# Fitting an antibody to a bacterial copper-binding protein

This site on a bacterial copper-binding protein poses a mixed chemical problem. Exposed hydrophobic side chains lie beside closely spaced acidic and basic ones, mostly on loops, so a binder must cover greasy surface without stranding charges away from water.

Target: MGPAAAADAPKAATLTVAIDGTAFQPAMLTVKAGDSVTWVNKDPFPHTVTSAAGGFDSREIAPGKSWKYTAAKKGEFTYVCIFHPTMSATLKVE

Starting antibody Fv: VH: EVQLVQSGAEVKKPGASVKVSCKASGYTFPVFYMHWVRQAPGQGLEWIGGIVPRVGLKFYRRKFQGRVTMTADTSTSTVYMELSSLRSEDTAVYYCARESGRDPDGEYWGQGTLVTVSS VL: DVQVTQSPSSLSASVGDRVTITCRSSESLLDSNGTNYLSWYLHKPGKAPQLLIYEASNLKSGVPDRFSGSGSGTDFTLTISSLQPEDFATYYCQQDKNYPYTFGQGTKVEIK

Folding the sequences together gives this model.
Amino acid sequence: MGPAAAADAPKAATLTVAIDGTAFQPAMLTVKAGDSVTWVNKDPFPHTVTSAAGGFDSREIAPGKSWKYTAAKKGEFTYVCIFHPTMSATLKVE
Amino acid sequence: EVQLVQSGAEVKKPGASVKVSCKASGYTFPVFYMHWVRQAPGQGLEWIGGIVPRVGLKFYRRKFQGRVTMTADTSTSTVYMELSSLRSEDTAVYYCARESGRDPDGEYWGQGTLVTVSS
Amino acid sequence: DVQVTQSPSSLSASVGDRVTITCRSSESLLDSNGTNYLSWYLHKPGKAPQLLIYEASNLKSGVPDRFSGSGSGTDFTLTISSLQPEDFATYYCQQDKNYPYTFGQGTKVEIK
Repeated sequence: MGPAAAADAPKAATLTVAIDGTAFQPAMLTVKAGDSVTWVNKDPFPHTVTSAAGGFDSREIAPGKSWKYTAAKKGEFTYVCIFHPTMSATLKVE
Repeated sequence: EVQLVQSGAEVKKPGASVKVSCKASGYTFPVFYMHWVRQAPGQGLEWIGGIVPRVGLKFYRRKFQGRVTMTADTSTSTVYMELSSLRSEDTAVYYCARESGRDPDGEYWGQGTLVTVSS
Repeated sequence: DVQVTQSPSSLSASVGDRVTITCRSSESLLDSNGTNYLSWYLHKPGKAPQLLIYEASNLKSGVPDRFSGSGSGTDFTLTISSLQPEDFATYYCQQDKNYPYTFGQGTKVEIK
């Protein structure tokens, strides 16, 4: 595979954030526009991934379930769980 | 039983502001979404925005950004919607609604508040 | 913003008729867990909107089973299997997957 044959347009990626111990891990995630992010709830109780500025809301993610979001809008978006007041993180979309 | 009781009808002149209240009872007030929806005469339903009092989140439809403010007072279990720079096209019935999401109990609506904007 | 569009805008029907109303979304309302974020409301003048169907196909408690919802992704249908006198109203679909939440323009069901 030569350099010219390997020069492809970037492909969309899928990244994972764990929800574990009432926290988002990592608390800061940078992705490119077009990438997908999957939040996996490893806690024994429900959580949400909710951002007014980002325009996204997973609603309830039950224990052991996940939620996938395709990040189309560029920006830096703080998100929270609506059940736990101090539980927050940031999604940066470049 | 869940109840949402709104403040009474208002008559306003163009350029004024109105503040509508929505008092909640029968559930754990600060946790759920509280949305505001309006219907102008002869028009459909229009979502204005929402608030989650527990975490201080506020969501405004872009056309109302800069003119609407939603607040909550957890000590009185009351949500407020203030709409400024009123125009005649803001004449509508304004509803608050608790969103249950996936809760099988469903959602609940206030009785509506008529706001009339006229010269 | 996600637009939802209803068809028809109005219809005339008789008691006992089967009525269908469609709702089309500009974006998929289906999430990775298989949930469709589409609701149906009934609205009568002077009353608050009444939720009939949530998550595309789930009947709200207390709503008669002549109402049903179907569809997934971008195309959804509300069906009233046998129209009753109390069903003459305006019906709205609403998406609540992405902010801002948006309603369809409404479908007025009138007595023939």

Binder residues are marked HC (heavy chain) or LC (light chain), unmarked residues are the target's, and numbering runs sequentially along each chain. Every structure and binding effect here is a computational prediction, not a measurement.

## Mutant 1

HC G101 in CDR-H3 grazes R59, while LC S32 in CDR-L1 hydrogen-bonds to the K68 backbone. What is the expected effect of HC G101→A with LC S32→G?

Binding is expected to improve greatly, and this becomes the running best. HC A101 and LC G32 pair backbones with E60 and K68 respectively, and LC D31 and LC N33 engage W67. Both loops probably settle better, though neither replacement can be credited alone.

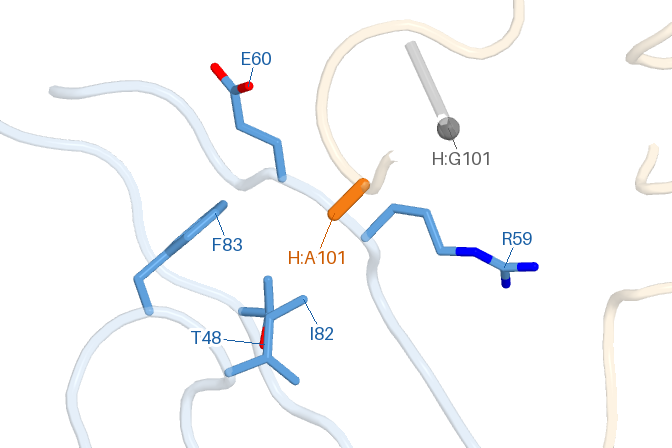
HC G101→A near R59, E60 and F83, with the old side chain gray, the new orange and target residues blue. The close-ups each come from a single predicted structure, whose polar contacts are dashed; the discussion ignores those that don't recur across predictions.

## Mutant 2

HC Y33 in CDR-H1 hydrogen-bonds to D57, HC F59 in CDR-H2 covers T50 and A52, and LC N33 bonds to the S66 and K68 backbones. Do HC Y33→N, HC F59→M and LC N33→D improve affinity?

No, predicted affinity is far poorer, and no reliable pose emerges. Losing two aromatic rings may be responsible.

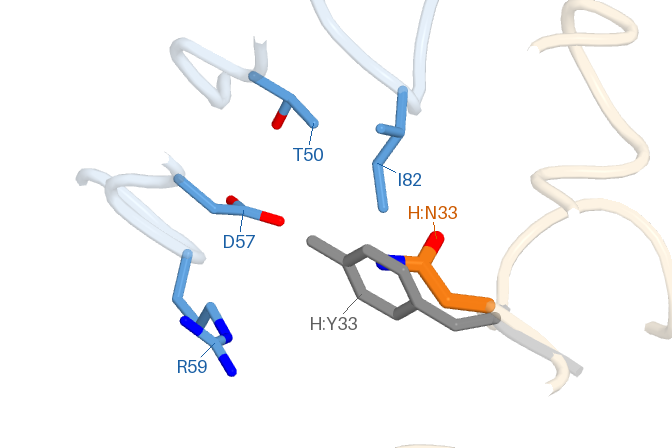
HC Y33→N near D57 and I82, overlaid on the earlier pose.

## Mutant 3

HC Y33 and CDR-L3's LC Y99 both hydrogen-bond to D57, and HC A101 bonds to E60. Should we expect improvement from HC Y33→F, HC A101→S and LC Y99→N?

No, expect a steep decline. The binder's placement is uncertain, but removing both tyrosine hydroxyls may leave D57 short of partners.

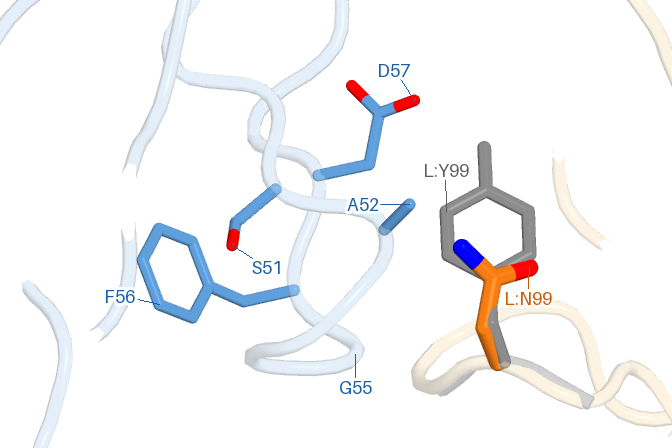
LC Y99→N near G55 and D57, overlaid on the earlier pose.

## Mutant 4

HC R54 in CDR-H2 bonds to the F83 backbone, HC A101 bonds to the E60 backbone, and HC R102 salt-bridges E60. Would HC R54→I, HC A101→V and HC R102→L help or hurt?

They are predicted to hurt badly, leaving no dependable pose. A likely cause is that hydrocarbon side chains cannot reproduce the arginines' polar bonds.

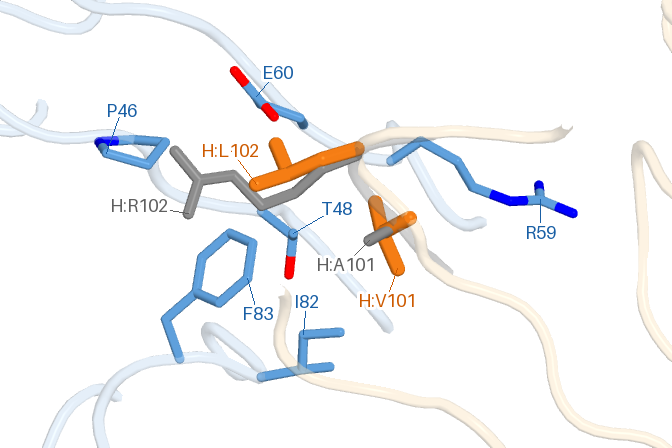
HC A101→V and HC R102→L near E60 and F83, overlaid on the earlier pose.

## Mutant 5

HC Y33 bonds to D57, and HC R102 pairs with E60 while leaning on F83. What do HC Y33→F and HC R102→L do to binding?

They severely impair modelled binding, and the geometry is unresolved. Each takes a partner from a target carboxylate, which plausibly explains the loss.

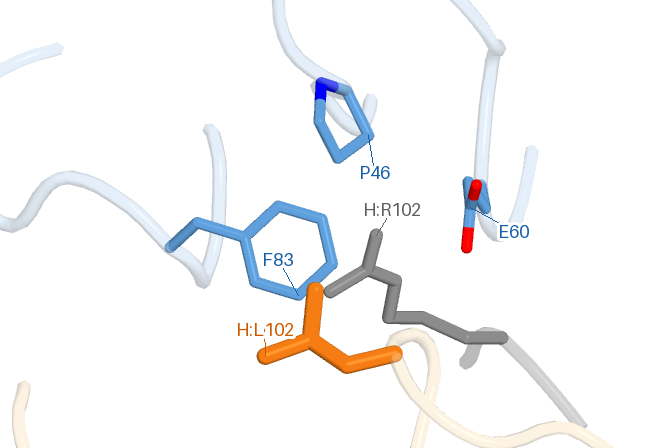
HC R102→L near P46, E60 and F83.

## Mutant 6

HC R54 holds F83 and P85, LC N33 lies against W67, and LC Y99 meets G55 and D57. Do HC R54→L, LC N33→V and LC Y99→R compromise recognition?

Yes, predicted recognition suffers heavily. Without a trustworthy pose, lost hydrogen bonds to the target's backbone are only a possible explanation.

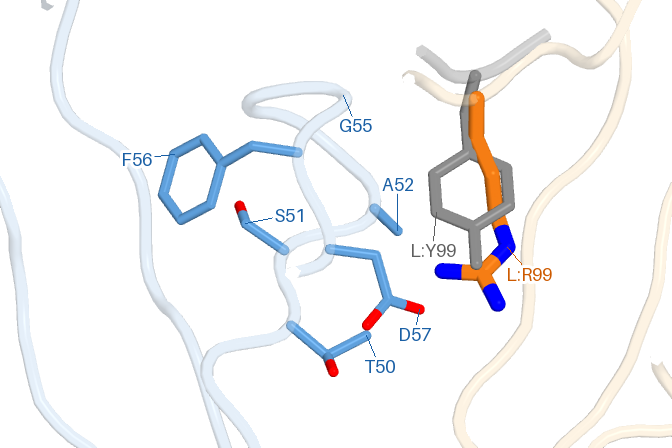
LC Y99→R near G55 and D57, overlaid on the earlier pose.

## Mutant 7

LC G32 hydrogen-bonds to K68, LC Y99 to G55 and D57, and LC Y101 in CDR-L3 to R59. What should we expect from LC G32→S, LC Y99→F and LC Y101→R?

Binding is expected to improve, making this the running best. LC S32 again rests on K68, LC F99 keeps the ring contacts and G55 bond, and LC R101 salt-bridges D57. That bridge may outweigh repulsion from nearby R59 and the lost hydrogen bonds to D57, E60 and S66, although its contribution is not isolated. HC F29 also reaches F83.

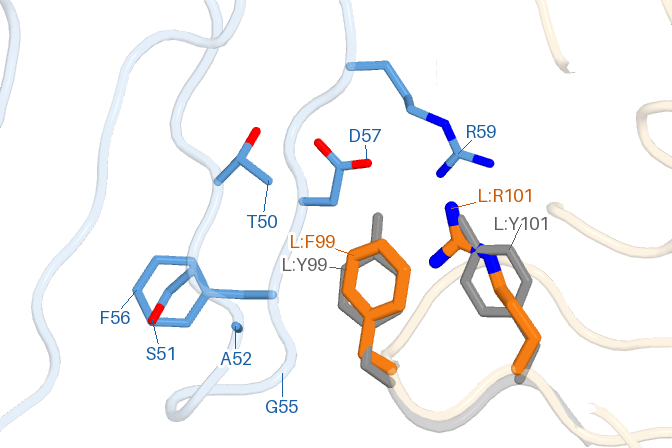
LC Y99→F and LC Y101→R near G55, D57 and R59.

## Mutant 8

HC V31 touches I82 and F83, HC R102 holds E60 and F83, and LC N33 now just brushes S58. Do HC V31→I, HC R102→P and LC N33→D give better affinity than the running best?

No, computed affinity is much poorer. HC I31 only skims I82, while HC P102 and LC D33 make no lasting contact. Losing the E60 bridge and much of the cover over F83 probably matters.

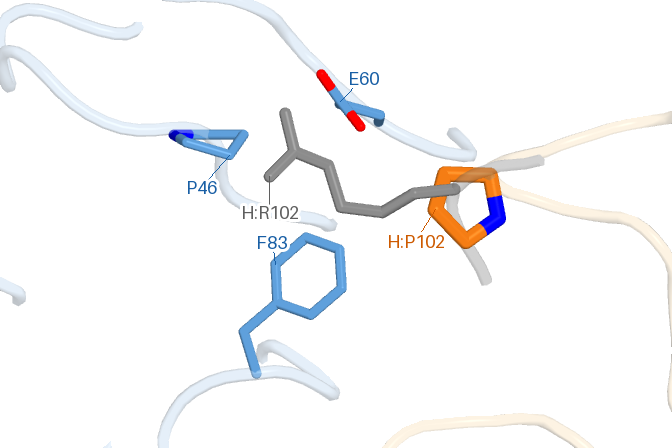
HC R102→P near P46, E60 and F83.

## Mutant 9

HC Y33 spans D57 and I82, HC A101 now sits against F83, and LC Y37 in CDR-L1 flanks R59. Should HC Y33→F, HC A101→G and LC Y37→W improve the binder?

No, expect a large decline. LC W37 still flanks R59, but HC F33 disengages and HC G101 leaves F83. HC E99 also ends up near D57, suggesting repulsion between acids where a hydroxyl partner has gone.

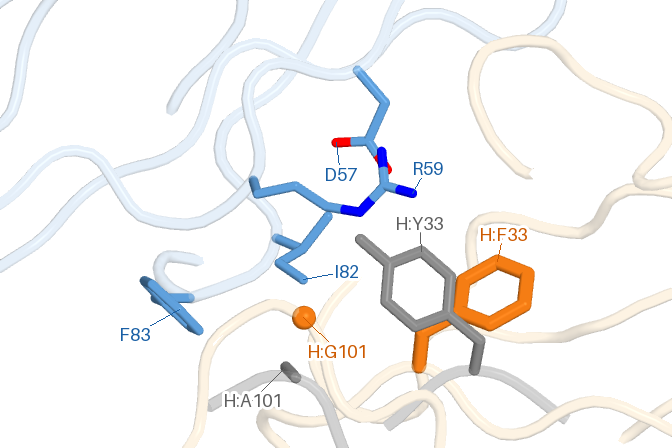
HC Y33→F and HC A101→G near D57, I82 and F83.

## Mutant 10

HC R54 bonds to the F83 backbone and touches P85, while HC F59 covers T50 and A52. Would HC R54→I and HC F59→Y help or hurt?

They hurt greatly in the prediction, which finds no convincing pose. Isoleucine cannot supply the arginine's hydrogen bond, and the added hydroxyl may also fit poorly.

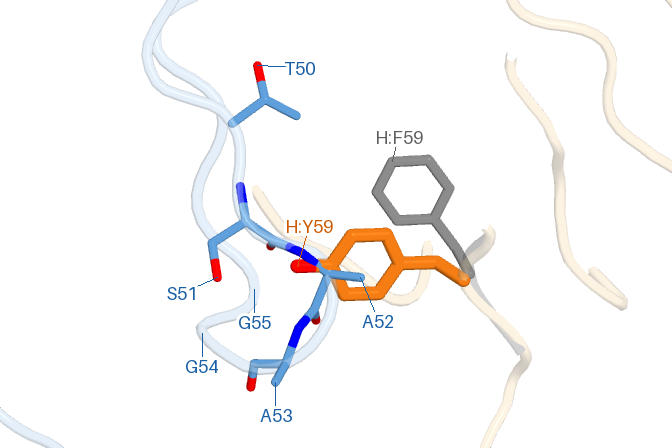
HC F59→Y near T50 and A52, overlaid on the earlier pose.

## Mutant 11

HC V55 in CDR-H2 nestles against I82 and P85, while LC K97 in CDR-L3 skims D57 and R59. How do HC V55→F and LC K97→H affect binding?

They sharply impair predicted binding. HC F55 adds contacts with F83 and H84, and LC H97 stays peripheral, but HC F29 loses F83 and HC L57 loses T50. The larger ring may push other residues off the surface.

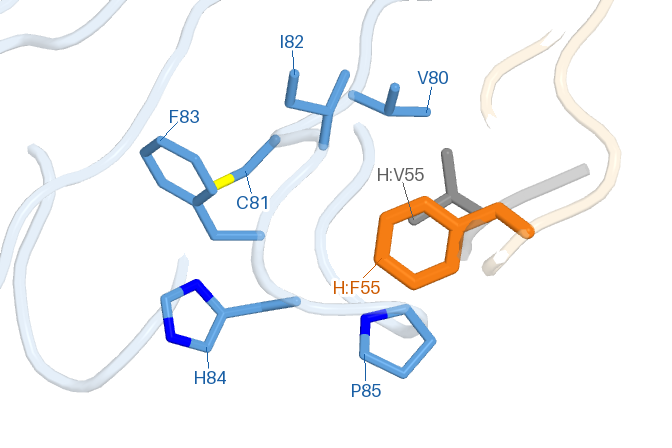
HC V55→F near I82, F83, H84 and P85.

## Mutant 12

HC Y33 engages D57 and I82, and LC S32 holds K68. Do HC Y33→N and LC S32→T compromise recognition?

Yes, modelled recognition is badly compromised. LC T32 preserves the K68 contacts, whereas HC N33 finds no steady partner and other HC packing loosens. Asparagine is probably too short to stand in for tyrosine.

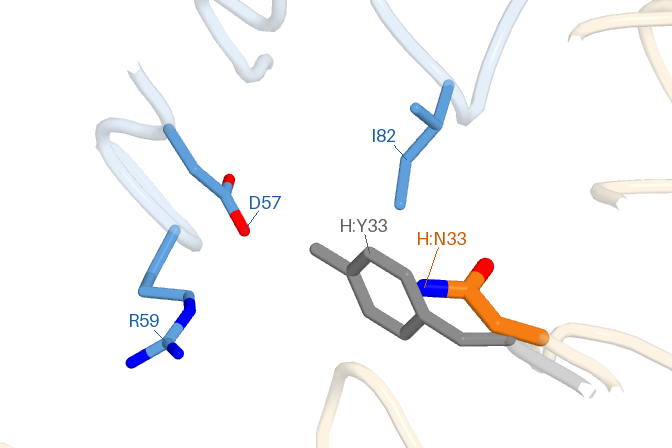
HC Y33→N near D57, R59 and I82.

## Mutant 13

HC V31 lies on I82 and F83, LC D31 hydrogen-bonds to W67, and LC F99 covers G55 and D57. What is the expected effect of HC V31→E, LC D31→I and LC F99→H?

Binding is expected to fall steeply, with no clear pose. Putting a charge against hydrophobic surface and removing the W67 bond could both contribute.

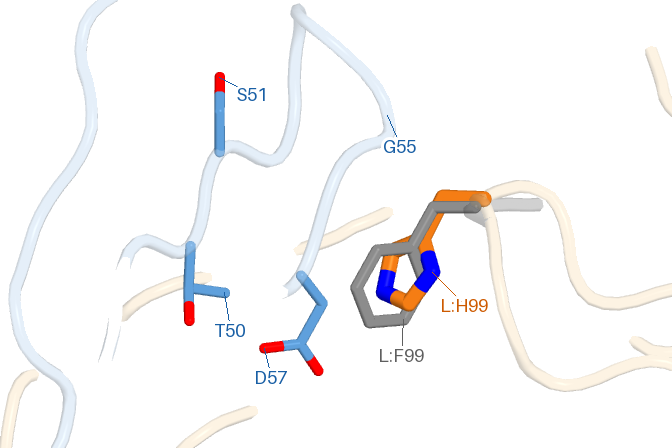
LC F99→H near G55 and D57, overlaid on the earlier pose.

## Mutant 14

HC E99 in CDR-H3 salt-bridges R59, HC A101 touches F83, and LC Y37 flanks R59. Do HC E99→D, HC A101→Q and LC Y37→D raise affinity?

No, predicted affinity is far lower. HC D99 loses the bridge, perhaps for lack of reach, and HC Q101 lies against R59. LC D37 forms its own bridge to R59, apparently too little compensation when HC Y33 also loses its D57 bond.

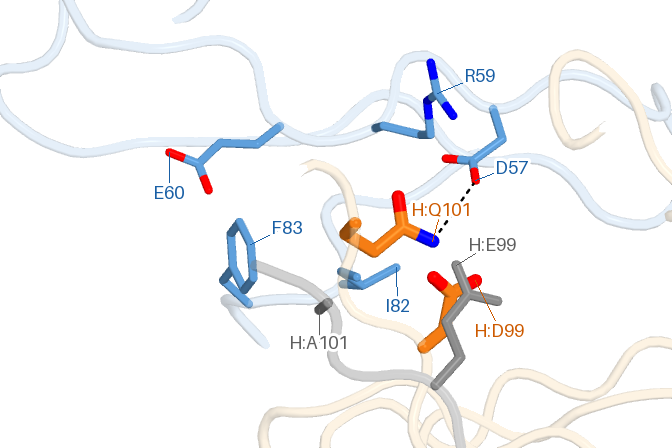
HC A101→Q and HC E99→D near D57, R59 and F83.

## Mutant 15

HC V55 meets I82 and P85, HC F59 covers T50 and A52, and LC D31 bonds to W67. Should we expect a gain from HC V55→Y, HC F59→D and LC D31→F?

No, expect a major decline. The complex cannot be modelled with confidence, but crowding near P85, lost ring packing and the missing W67 bond are all plausible causes.

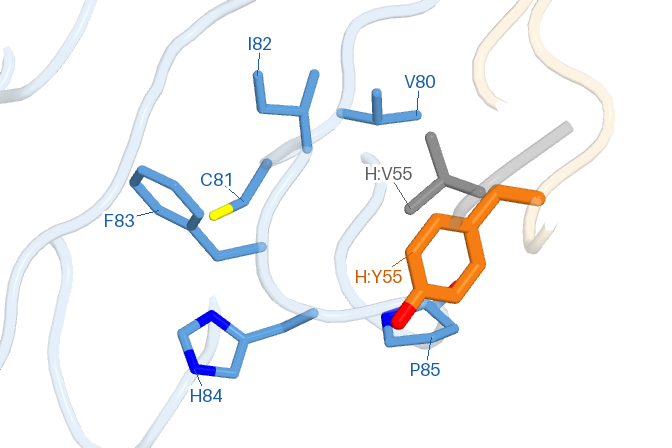
HC V55→Y near I82 and P85, overlaid on the earlier pose.

## Mutant 16

HC F59 rests on T50 and A52, HC R102 on E60 and F83, and LC F99 on G55 and D57. Would HC F59→W, HC R102→F and LC F99→R help or hurt?

They are predicted to hurt severely. HC W59 adds a bond to the S51 backbone, HC F102 keeps F83, and LC R99 bridges to D57 close to the like-charged R59. Losing the E60 bridge, the HC E99 bridge to R59 and the W67 bond probably outweighs these gains.

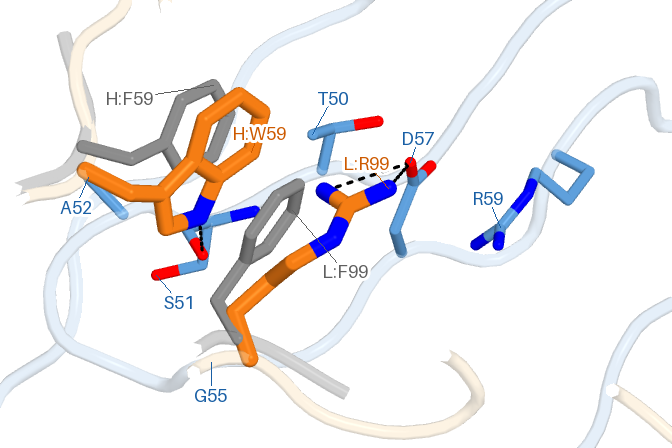
LC F99→R and HC F59→W near S51, D57 and R59.

## Mutant 17

HC V52 in CDR-H2 touches I82, while LC F99 covers D57 and LC R101 salt-bridges it. What do HC V52→Q, LC F99→Q and LC R101→N do to binding?

They greatly weaken computed binding. HC Q52 still meets I82, but both new LC residues disengage and the binder shifts, suggesting that CDR-L3 helps anchor its orientation.

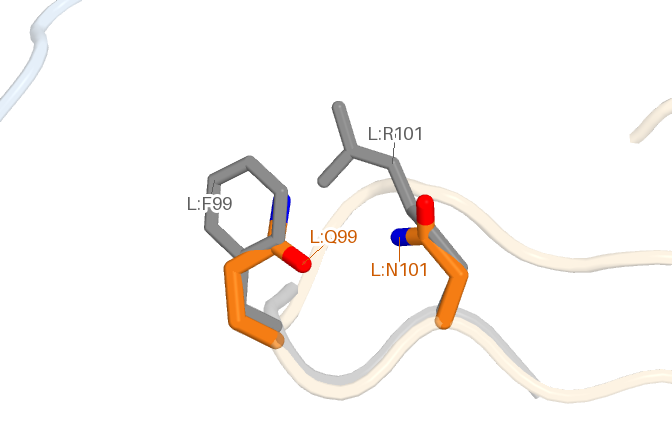
LC F99→Q and LC R101→N, with the earlier binder overlaid on the new pose.

## What does this target want from a binder?

The overall best is mutant 7, which has a confidently modelled interface and is predicted to bind far better than the start. It carries HC G101→A, LC Y99→F and LC Y101→R, with LC S32 restored.

Its sequence: VH: EVQLVQSGAEVKKPGASVKVSCKASGYTFPVFYMHWVRQAPGQGLEWIGGIVPRVGLKFYRRKFQGRVTMTADTSTSTVYMELSSLRSEDTAVYYCARESARDPDGEYWGQGTLVTVSS VL: DVQVTQSPSSLSASVGDRVTITCRSSESLLDSNGTNYLSWYLHKPGKAPQLLIYEASNLKSGVPDRFSGSGSGTDFTLTISSLQPEDFATYYCQQDKNFPRTFGQGTKVEIK

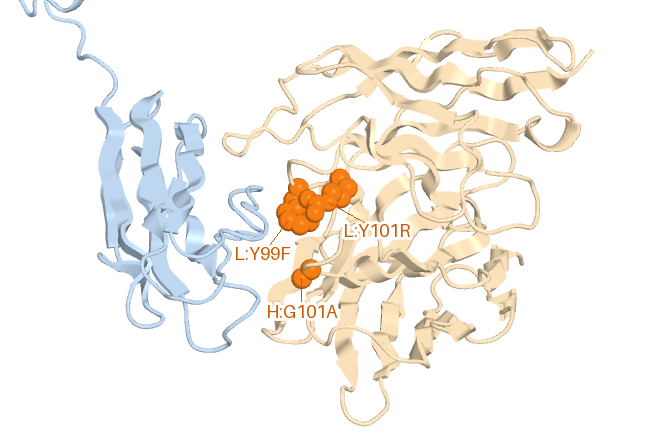
The final complex, with the target pale blue, the binder pale orange and side chains that differ from the start as orange spheres.

The predictions favor compact hydrophobic side chains around I82, F83 and P85, supplied by HC V31, HC V52, HC V55 and HC A101. They favor aromatic rings at HC F59, over T50 and A52, and at LC F99, over G55 and D57.

They also favor partners for the central charges: HC Y33 and LC R101 for D57, HC E99 and LC D96 for R59, and HC R102 for E60. Hydrogen bonds from HC R54 to F83, LC D31 to W67 and LC S32 to K68 secure the edges.

Because replacements come in groups, lessons about single positions remain inferences. The predictions argue against replacing HC Y33, removing HC R54 or HC R102, shortening HC E99, or putting a bulky ring in place of HC V55. Extra contacts in one spot can accompany a worse prediction when established ones are lost elsewhere.